Mutational analysis of a minibinder against a clostridial ribonuclease H1 N-terminal domain-containing protein

A tyrosine on a helix rich in lysine and arginine marked the middle of the binding site, with aliphatic side chains and a short strand nearby. The site belonged to a ribonuclease H1 N-terminal domain-containing protein from Clostridia, and the sequence used may represent one domain of it.

Target sequence: MTKSKAKKWYAIKDGKGVKNKILTSWTECEKLVKGYPAIYKSFKSEEEAKQYLFQIKDTDIPEVRKIYKKGRECKEKRKSTTKPLNGVRIPNELYEIIEQKANRDNVKIEKLVIEALQMVFE

Starting 76-residue minibinder: SLLTVQAYLAQKLEGYEDADEDDVDNGYGMLDDAEYAANEIDKDEVDPKELKEFKKFVKEHKKKFKELKKKKKKKS

Predicted structure:
Amino acid sequence: MTKSKAKKWYAIKDGKGVKNKILTSWTECEKLVKGYPAIYKSFKSEEEAKQYLFQIKDTDIPEVRKIYKKGRECKEKRKSTTKPLNGVRIPNELYEIIEQKANRDNVKIEKLVIEALQMVFE
Amino acid sequence: SLLTVQAYLAQKLEGYEDADEDDVDNGYGMLDDAEYAANEIDKDEVDPKELKEFKKFVKEHKKKFKELKKKKKKKS
Repeated sequence: MTKSKAKKWYAIKDGKGVKNKILTSWTECEKLVKGYPAIYKSFKSEEEAKQYLFQIKDTDIPEVRKIYKKGRECKEKRKSTTKPLNGVRIPNELYEIIEQKANRDNVKIEKLVIEALQMVFE
Repeated sequence: SLLTVQAYLAQKLEGYEDADEDDVDNGYGMLDDAEYAANEIDKDEVDPKELKEFKKFVKEHKKKFKELKKKKKKKS
């Protein structure tokens, strides 16, 4: 490889059926991380790859994965259970009232709008 | 515990200019998932200050990863 791709070490902290594994083949690494919320990173040296695996505690993996799984589940639920209400504009004064209540109650503006519509049409 | 996820994401962004396009896409996807999860987290389960900082961190780094993705495409 005269001007070839520099050798890389793929550190896989958590992948499909593997943990704490170092590979030098993207083809093999791809099989373990693509389509999966994998915890991995590539490095220019094996030492850096080993340090990456050391720095991330195995006991933290379930917590990291839980957050990502929740995020994906939330996105899929939203896509399958809601439709955007495109083209709706709200008068500024009303928007400010809704925003202040959302901030006071620590909820999204969307939740308040949905609840108001439910009160009217349900 | 959000500090743990934030620390992981910070590590993933570090030195990412040398990462493959797929690594950048994975990082962006994880940040996007984290953003959606954070928006659905019960306030009573986490420190509100930590949640605010986590959301800010995620938003800022999603922008950085998106810029890195554009840079990688121009390089290839």

All structures and changes in binding described here were predicted by computation, and none was checked experimentally.

In the starting model, binder helix 1 lay against target I39, I56, V64, I67 and the central tyrosine, Y68. Binder helix 2 ran from the target strand at Y40 and S42, past Y68, to the basic residues R72, K75 and R78. Each candidate was made from the running best, initially the starting design, and all mutations refer to the binder.

The predicted consequence of T4K, V5S and D23Y was weakened binding. In helix 1, T4 had rested on target D60 and V5 on target V64 and I67, while D23 in helix 2 had hydrogen-bonded to target S42. The candidate could not be placed reliably. Serine may have covered the nonpolar patch poorly, but the three effects were not separable.

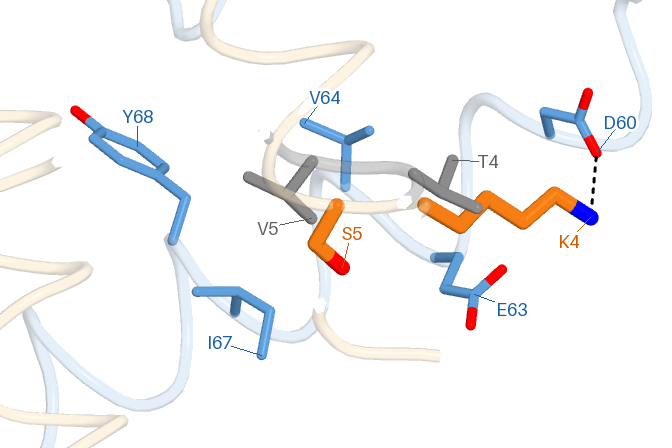
V5S and T4K near target D60, E63, V64 and I67, with old side chains in gray, new ones in orange and target residues in blue. In every panel, a dashed line is a polar contact in that particular model; the text goes by what most predictions agree on, which may be fewer bonds.

In simulations of the complex, the Y36I and A37L candidate bound far less favorably than the running best. In binder helix 2, Y36 had lain across target G71, K75 and R78, and A37 against target I67 and K70. No dependable arrangement emerged. Isoleucine plausibly failed to replace the flat ring, and leucine may have crowded a tight spot.

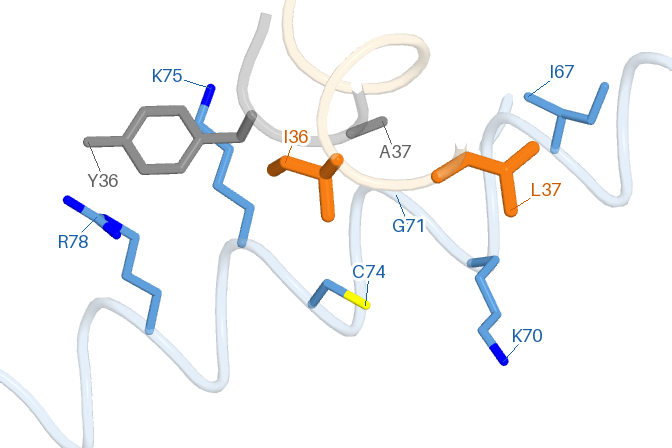
Y36I and A37L beside target I67, K70, G71, K75 and R78.

With D20E and Y36D, modelled binding suffered. Binder loop residue D20 had formed a salt bridge with target K8, and the new contacts were uncertain. Since glutamate kept that charge, loss of the binder's Y36 ring seemed the likelier cause, even though aspartate complemented the basic surroundings.

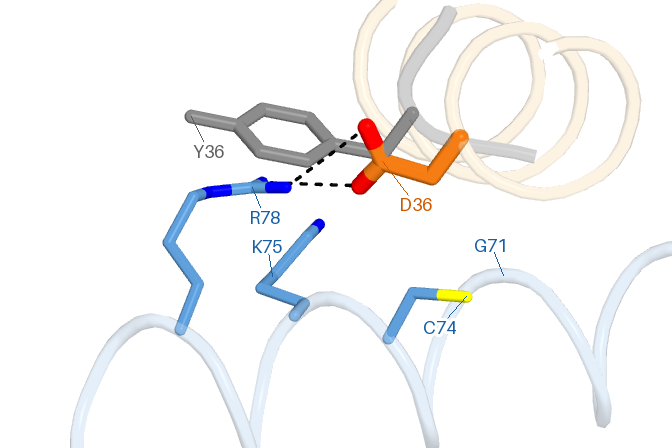
Y36D beside target G71, C74, K75 and R78.

Our calculations indicated that S1N, L2I and Q11N disfavored complex formation. Binder S1 and L2 had only grazed the target, whereas Q11 in helix 1 had hydrogen-bonded to target Q55 and, through its backbone, to K41. The shorter asparagine may have fallen short of Q55, although no trustworthy structure was available to show this.

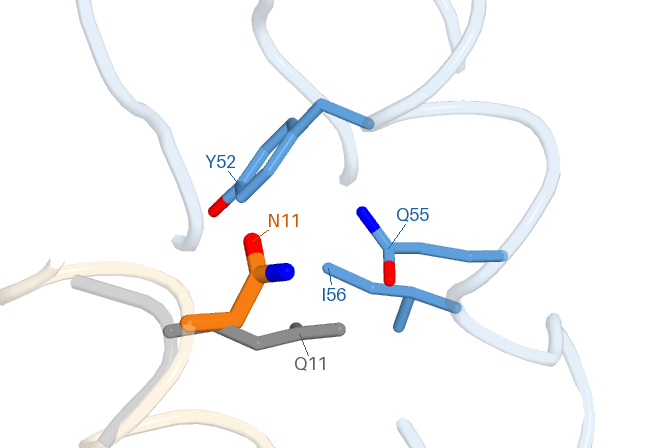
Q11N near target Y52, Q55 and I56.

The net prediction for D23Y and A34V was poorer binding. In helix 2, D23 had bonded to target S42, and A34 had just reached target I67 and Y68. Both replacements added bulk that may not have fitted, and the binding geometry was left unresolved.

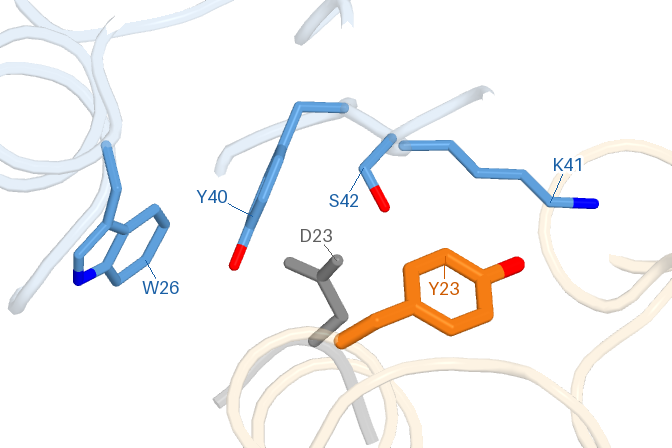
D23Y, overlaid on the earlier design's pose, near target W26, Y40, K41 and S42.

The computed consequence of D33N alone was weakened binding. D33, in binder helix 2, had touched target Y68 and formed salt bridges with R72 and K75. The new complex was poorly defined, but asparagine is similar in size and neutral, so it probably gave up the charge pairing without adding packing in return.

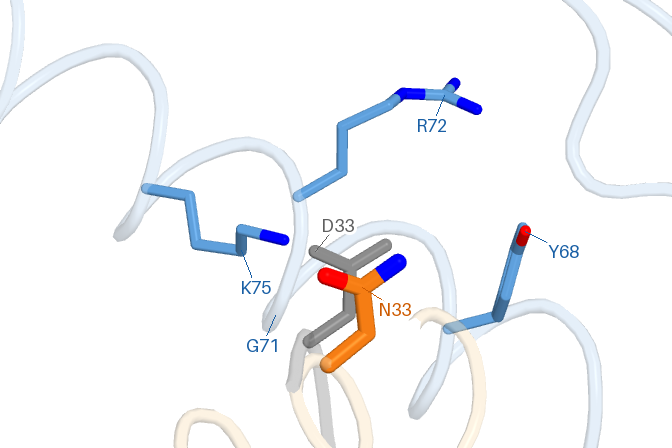
D33N among target Y68, G71, R72 and K75.

In simulations, the candidate with K12A, G15Q and D25E bound much less favorably than the running best. K12 in helix 1 had hydrogen-bonded to the backbone of target Y40, while G15 in the loop and D25 in helix 2 had made no lasting contact. With no credible model of the new complex, the contacts could not identify the source of so large a loss.

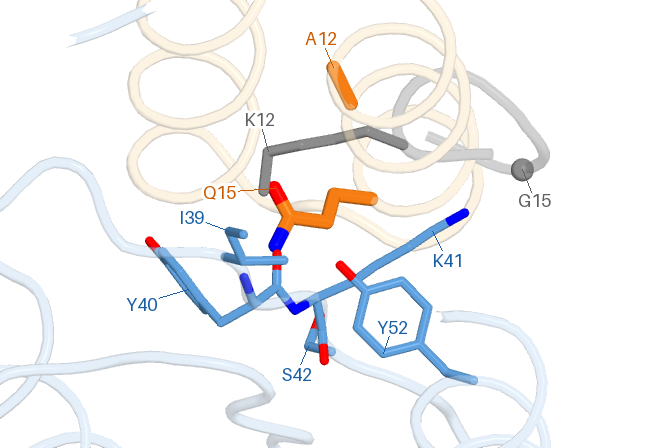
K12A and G15Q, overlaid on the earlier design's pose, near target Y40, K41 and Y52.

With A37L alone, predicted binding suffered. The alanine methyl group had sat against target I67 and K70, where binder helix 2 approached the target helix. The candidate found no well-defined position, consistent with a larger side chain pushing the helices apart.

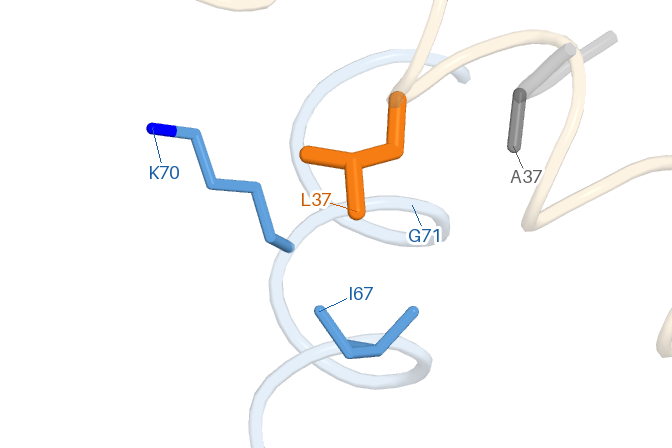
A37L facing target I67, K70 and G71.

Our calculations indicated that S1R, L9I and D22V worked against complex formation. Binder S1 had brushed target E63, L9 in helix 1 had leaned on target Y68, and D22 in helix 2 had lacked a steady partner. The new contacts could not be established. Isoleucine and valine branch close to the backbone and may have suited these helical positions less well.

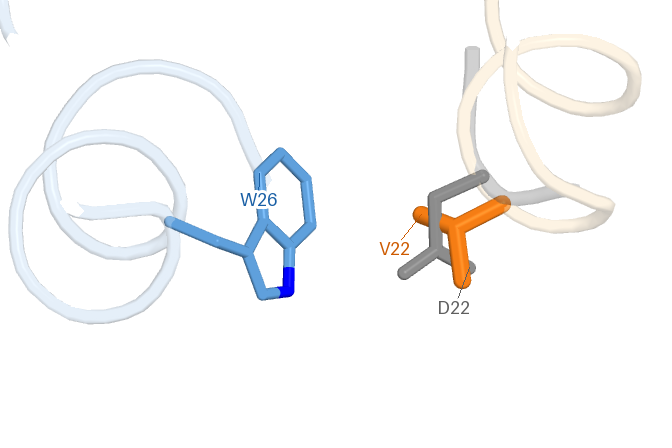
D22V, overlaid on the earlier design's pose, near target W26.

For N26Y and K43S, the computed result was poorer binding. N26 in binder helix 2 had rested against target Y40, while binder loop residue K43 had no persistent contact. Crowding by the new ring was therefore the simpler explanation, although the candidate's placement was uncertain.

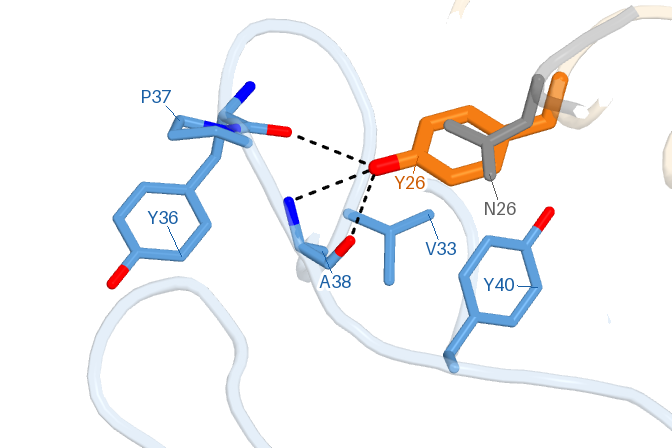
N26Y near target Y36, P37, A38 and Y40.

The predicted consequence of L13F, A37V and E40G was greatly weakened binding. L13 in helix 1 had not steadily engaged the target, whereas in helix 2, A37 had met target I67 and K70, and E40 target C74. No reliable complex was obtained. Valine may have crowded the interface while glycine removed a contact and loosened the helix.

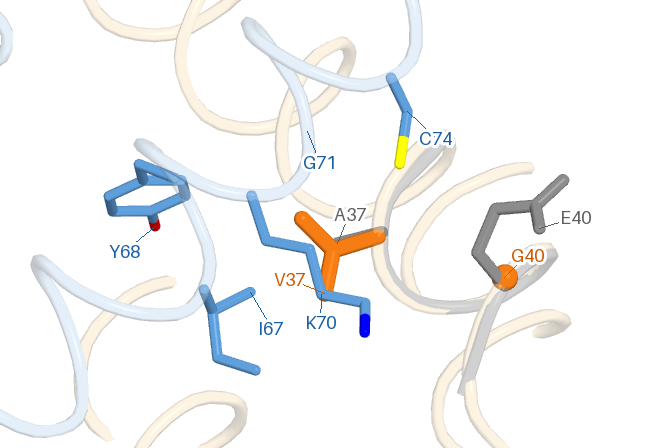
A37V and E40G, overlaid on the earlier design's pose, beside target I67, K70 and C74.

In simulations, the S1K and M30V candidate bound about as favorably as the running best. The terminal lysine made fuller contact with target E63, and valine in helix 2 touched target Y68 as methionine had. Both positions appeared tolerant, but the starting design remained the running best.

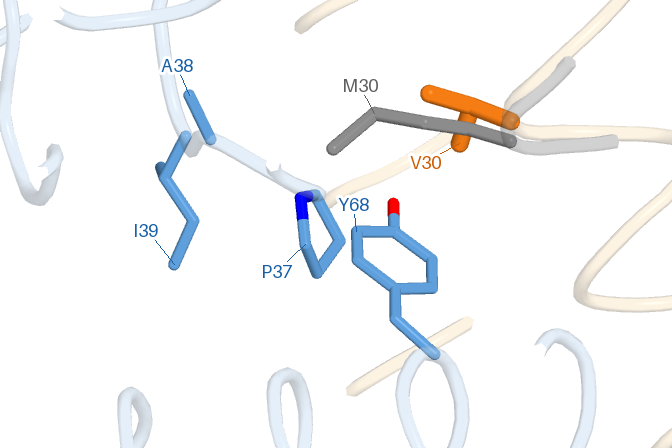
M30V near target P37, A38, I39 and Y68.

With D23E, modelled binding improved. Glutamate kept the hydrogen bond to target S42, added one to that residue's backbone, and settled against target Y40 and S42. Elsewhere, binder Q11 gained contact with target Y52. The extra methylene probably let the same charged group reach the strand more comfortably. This candidate became the running best.

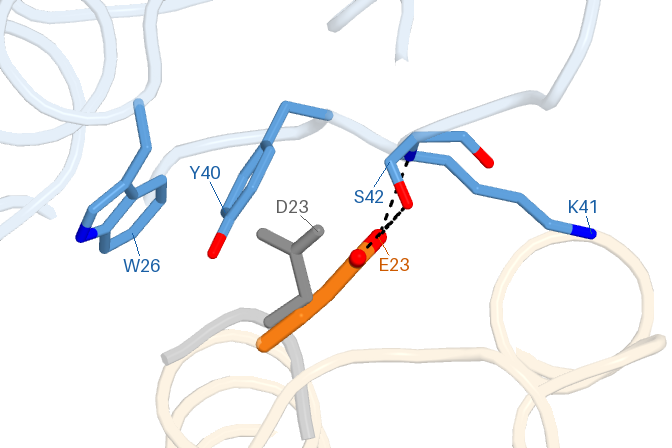
D23E beside target W26, Y40, K41 and S42.

Our calculations indicated that D33Y and E40D favored complex formation. In the running best, D33 had touched target Y68 and paired with K75. Tyrosine gave up that salt bridge but spread across target Y68, G71, R72 and K75. Binder D40 retained the contact with target C74 and gained a salt bridge to K70. A ring lying along the hydrocarbon stems of basic residues may have repaid the lost charge as asparagine could not, although neither mutation was tested alone. Both were carried forward.

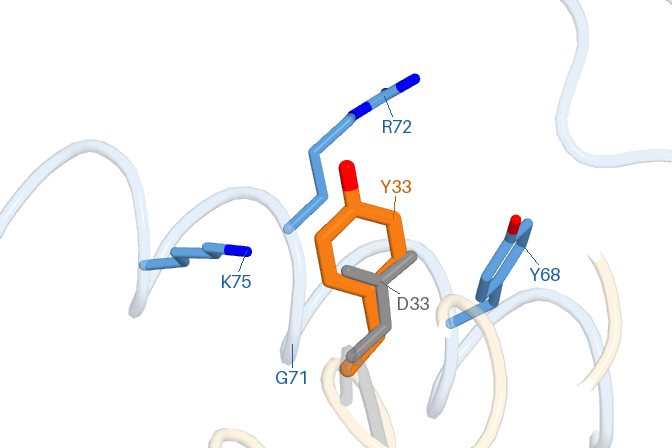
D33Y among target Y68, G71, R72 and K75.

The net prediction for T4N, Y8F and K12A was improved binding, and all three helix 1 mutations were kept. Phenylalanine preserved the tyrosine's contacts with target I39, I56 and V64 and added D60 and I61, suggesting that this largely nonpolar pocket had no need of a hydroxyl. N4 lost threonine's hydrogen bond to target E63 and only skimmed the surface. A12 exchanged lysine's bonds to target Y40 and K41 for a backbone bond to target Y52, while binder G15 replaced Q11 and E14 in bonding to K41. K12A had also appeared in a much poorer candidate, so its own contribution remained unclear.

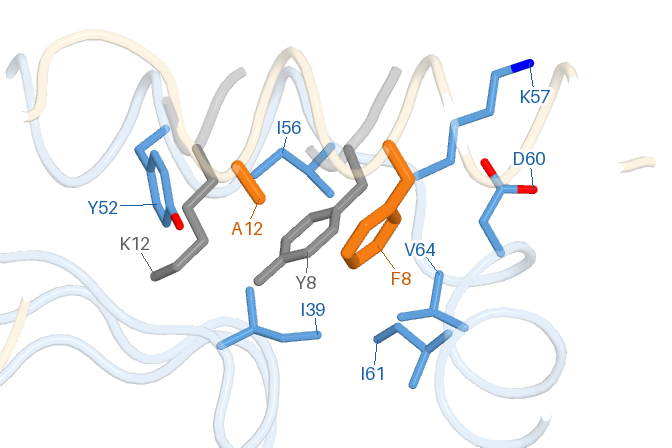
Y8F and K12A near target I39, Y52, I56, I61 and V64.

The computed consequence of A12W, E23Y and Y36S was sharply weakened binding. Binder A12 had bonded to target Y52, E23 to target S42, and Y36 had covered target G71, C74, K75 and R78. The candidate could not be positioned with confidence. Added bulk, lost hydrogen bonds and the missing ring could each have contributed.

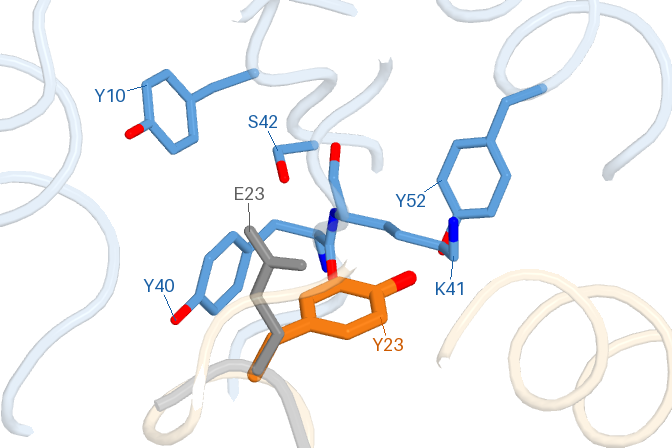
E23Y, overlaid on the earlier design's pose, near target Y10, Y40, K41 and S42.

In simulations, the candidate with F8I, E23K and I41V bound far less favorably than the running best. Binder F8 had occupied the nonpolar pocket and E23 had held the strand, whereas loop residue I41 had scarcely reached target K70. The new geometry was undetermined. Isoleucine may have filled the pocket poorly, and lysine would have brought a positive charge beside target K41.

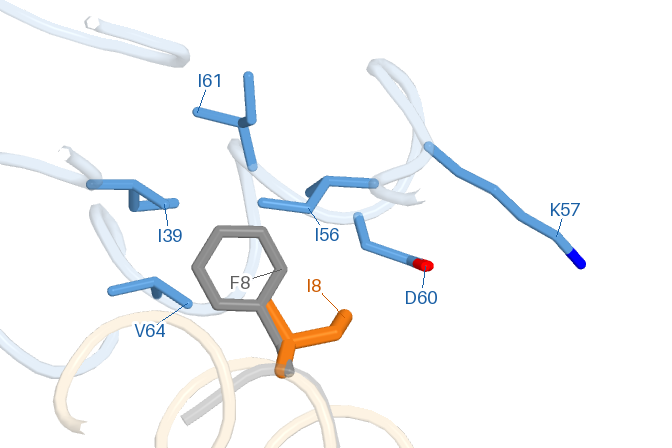
F8I among target I39, I56, D60, I61 and V64.

With M30W, D32M and D40Y, predicted binding improved, and these helix 2 mutations entered the running best. Where M30 had touched only target Y68, tryptophan also reached P37, I39, V64 and R65 and hydrogen-bonded to the backbone of A38. Binder M32 traded a salt bridge with target K75 for packing against it, and binder Y40 stayed on target C74 but lost the bridge to K70. The indole, offering a broad face and a hydrogen-bond donor, was a plausible source of the gain but was not examined separately.

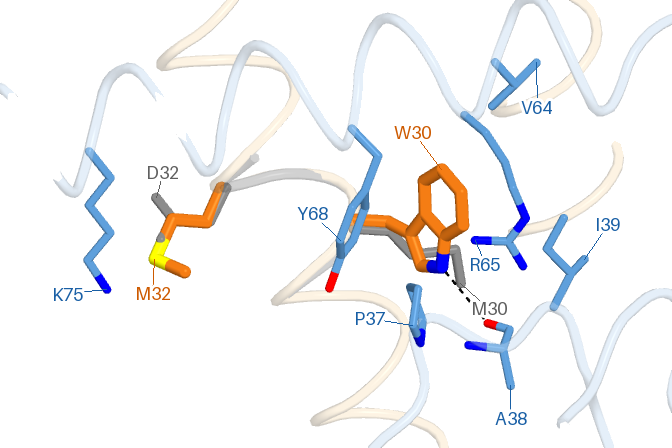
M30W and D32M near target P37, A38, I39, Y68 and K75.

Our calculations indicated that A37V disfavored complex formation. Valine touched target I67 and K70 as alanine had, but binder V5 lost contact with target V64, and binder M32 and Y33 with target K75. A new hydrogen bond from binder Y40 to target R78 and a salt bridge from binder E45 to target K70 apparently did not compensate. The added bulk seemed to have shifted the binder, and alanine was retained.

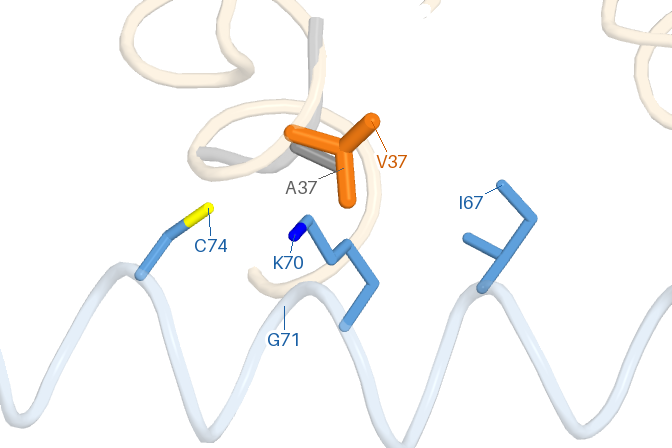
A37V facing target I67, K70, G71 and C74.

The best design overall carried T4N, Y8F, K12A, D23E, M30W, D32M, D33Y and E40Y, the last by way of aspartate. It was predicted to bind far better than the starting design, with a confidently modelled interface.

Final sequence: SLLNVQAFLAQALEGYEDADEDEVDNGYGWLMYAEYAANYIDKDEVDPKELKEFKKFVKEHKKKFKELKKKKKKKS

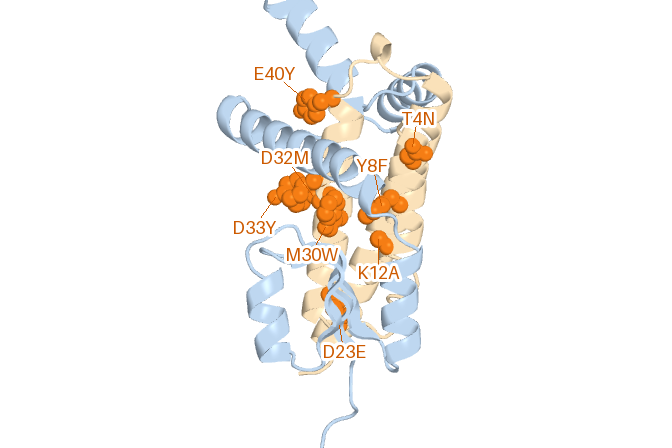
The whole final complex, with the target in pale blue, the binder in pale orange and side chains that differ from the start as orange spheres.

Taken together, the predictions favored a binder that laid aromatic side chains along the target: F8 in the pocket formed by target I39, I56, I61 and V64, W30 between target P37 and Y68, and Y33 and Y36 over target G71 and the neighboring basic side chains. Support for each ring came from contacts and combined mutations. Despite the target's positive charge, packing could stand in for salt bridges at binder positions 32, 33 and 40, whereas merely neutralizing D33 was disfavored.

Single mutations gave the clearest predicted preferences: glutamate at binder position 23, long enough to bond to both the side chain and backbone of target S42, and a small alanine at position 37 against target I67 and K70. The predictions argued against leucine or valine at 37 and, less directly, against tyrosine or lysine at 23 and the removal of the rings at 8 and 36.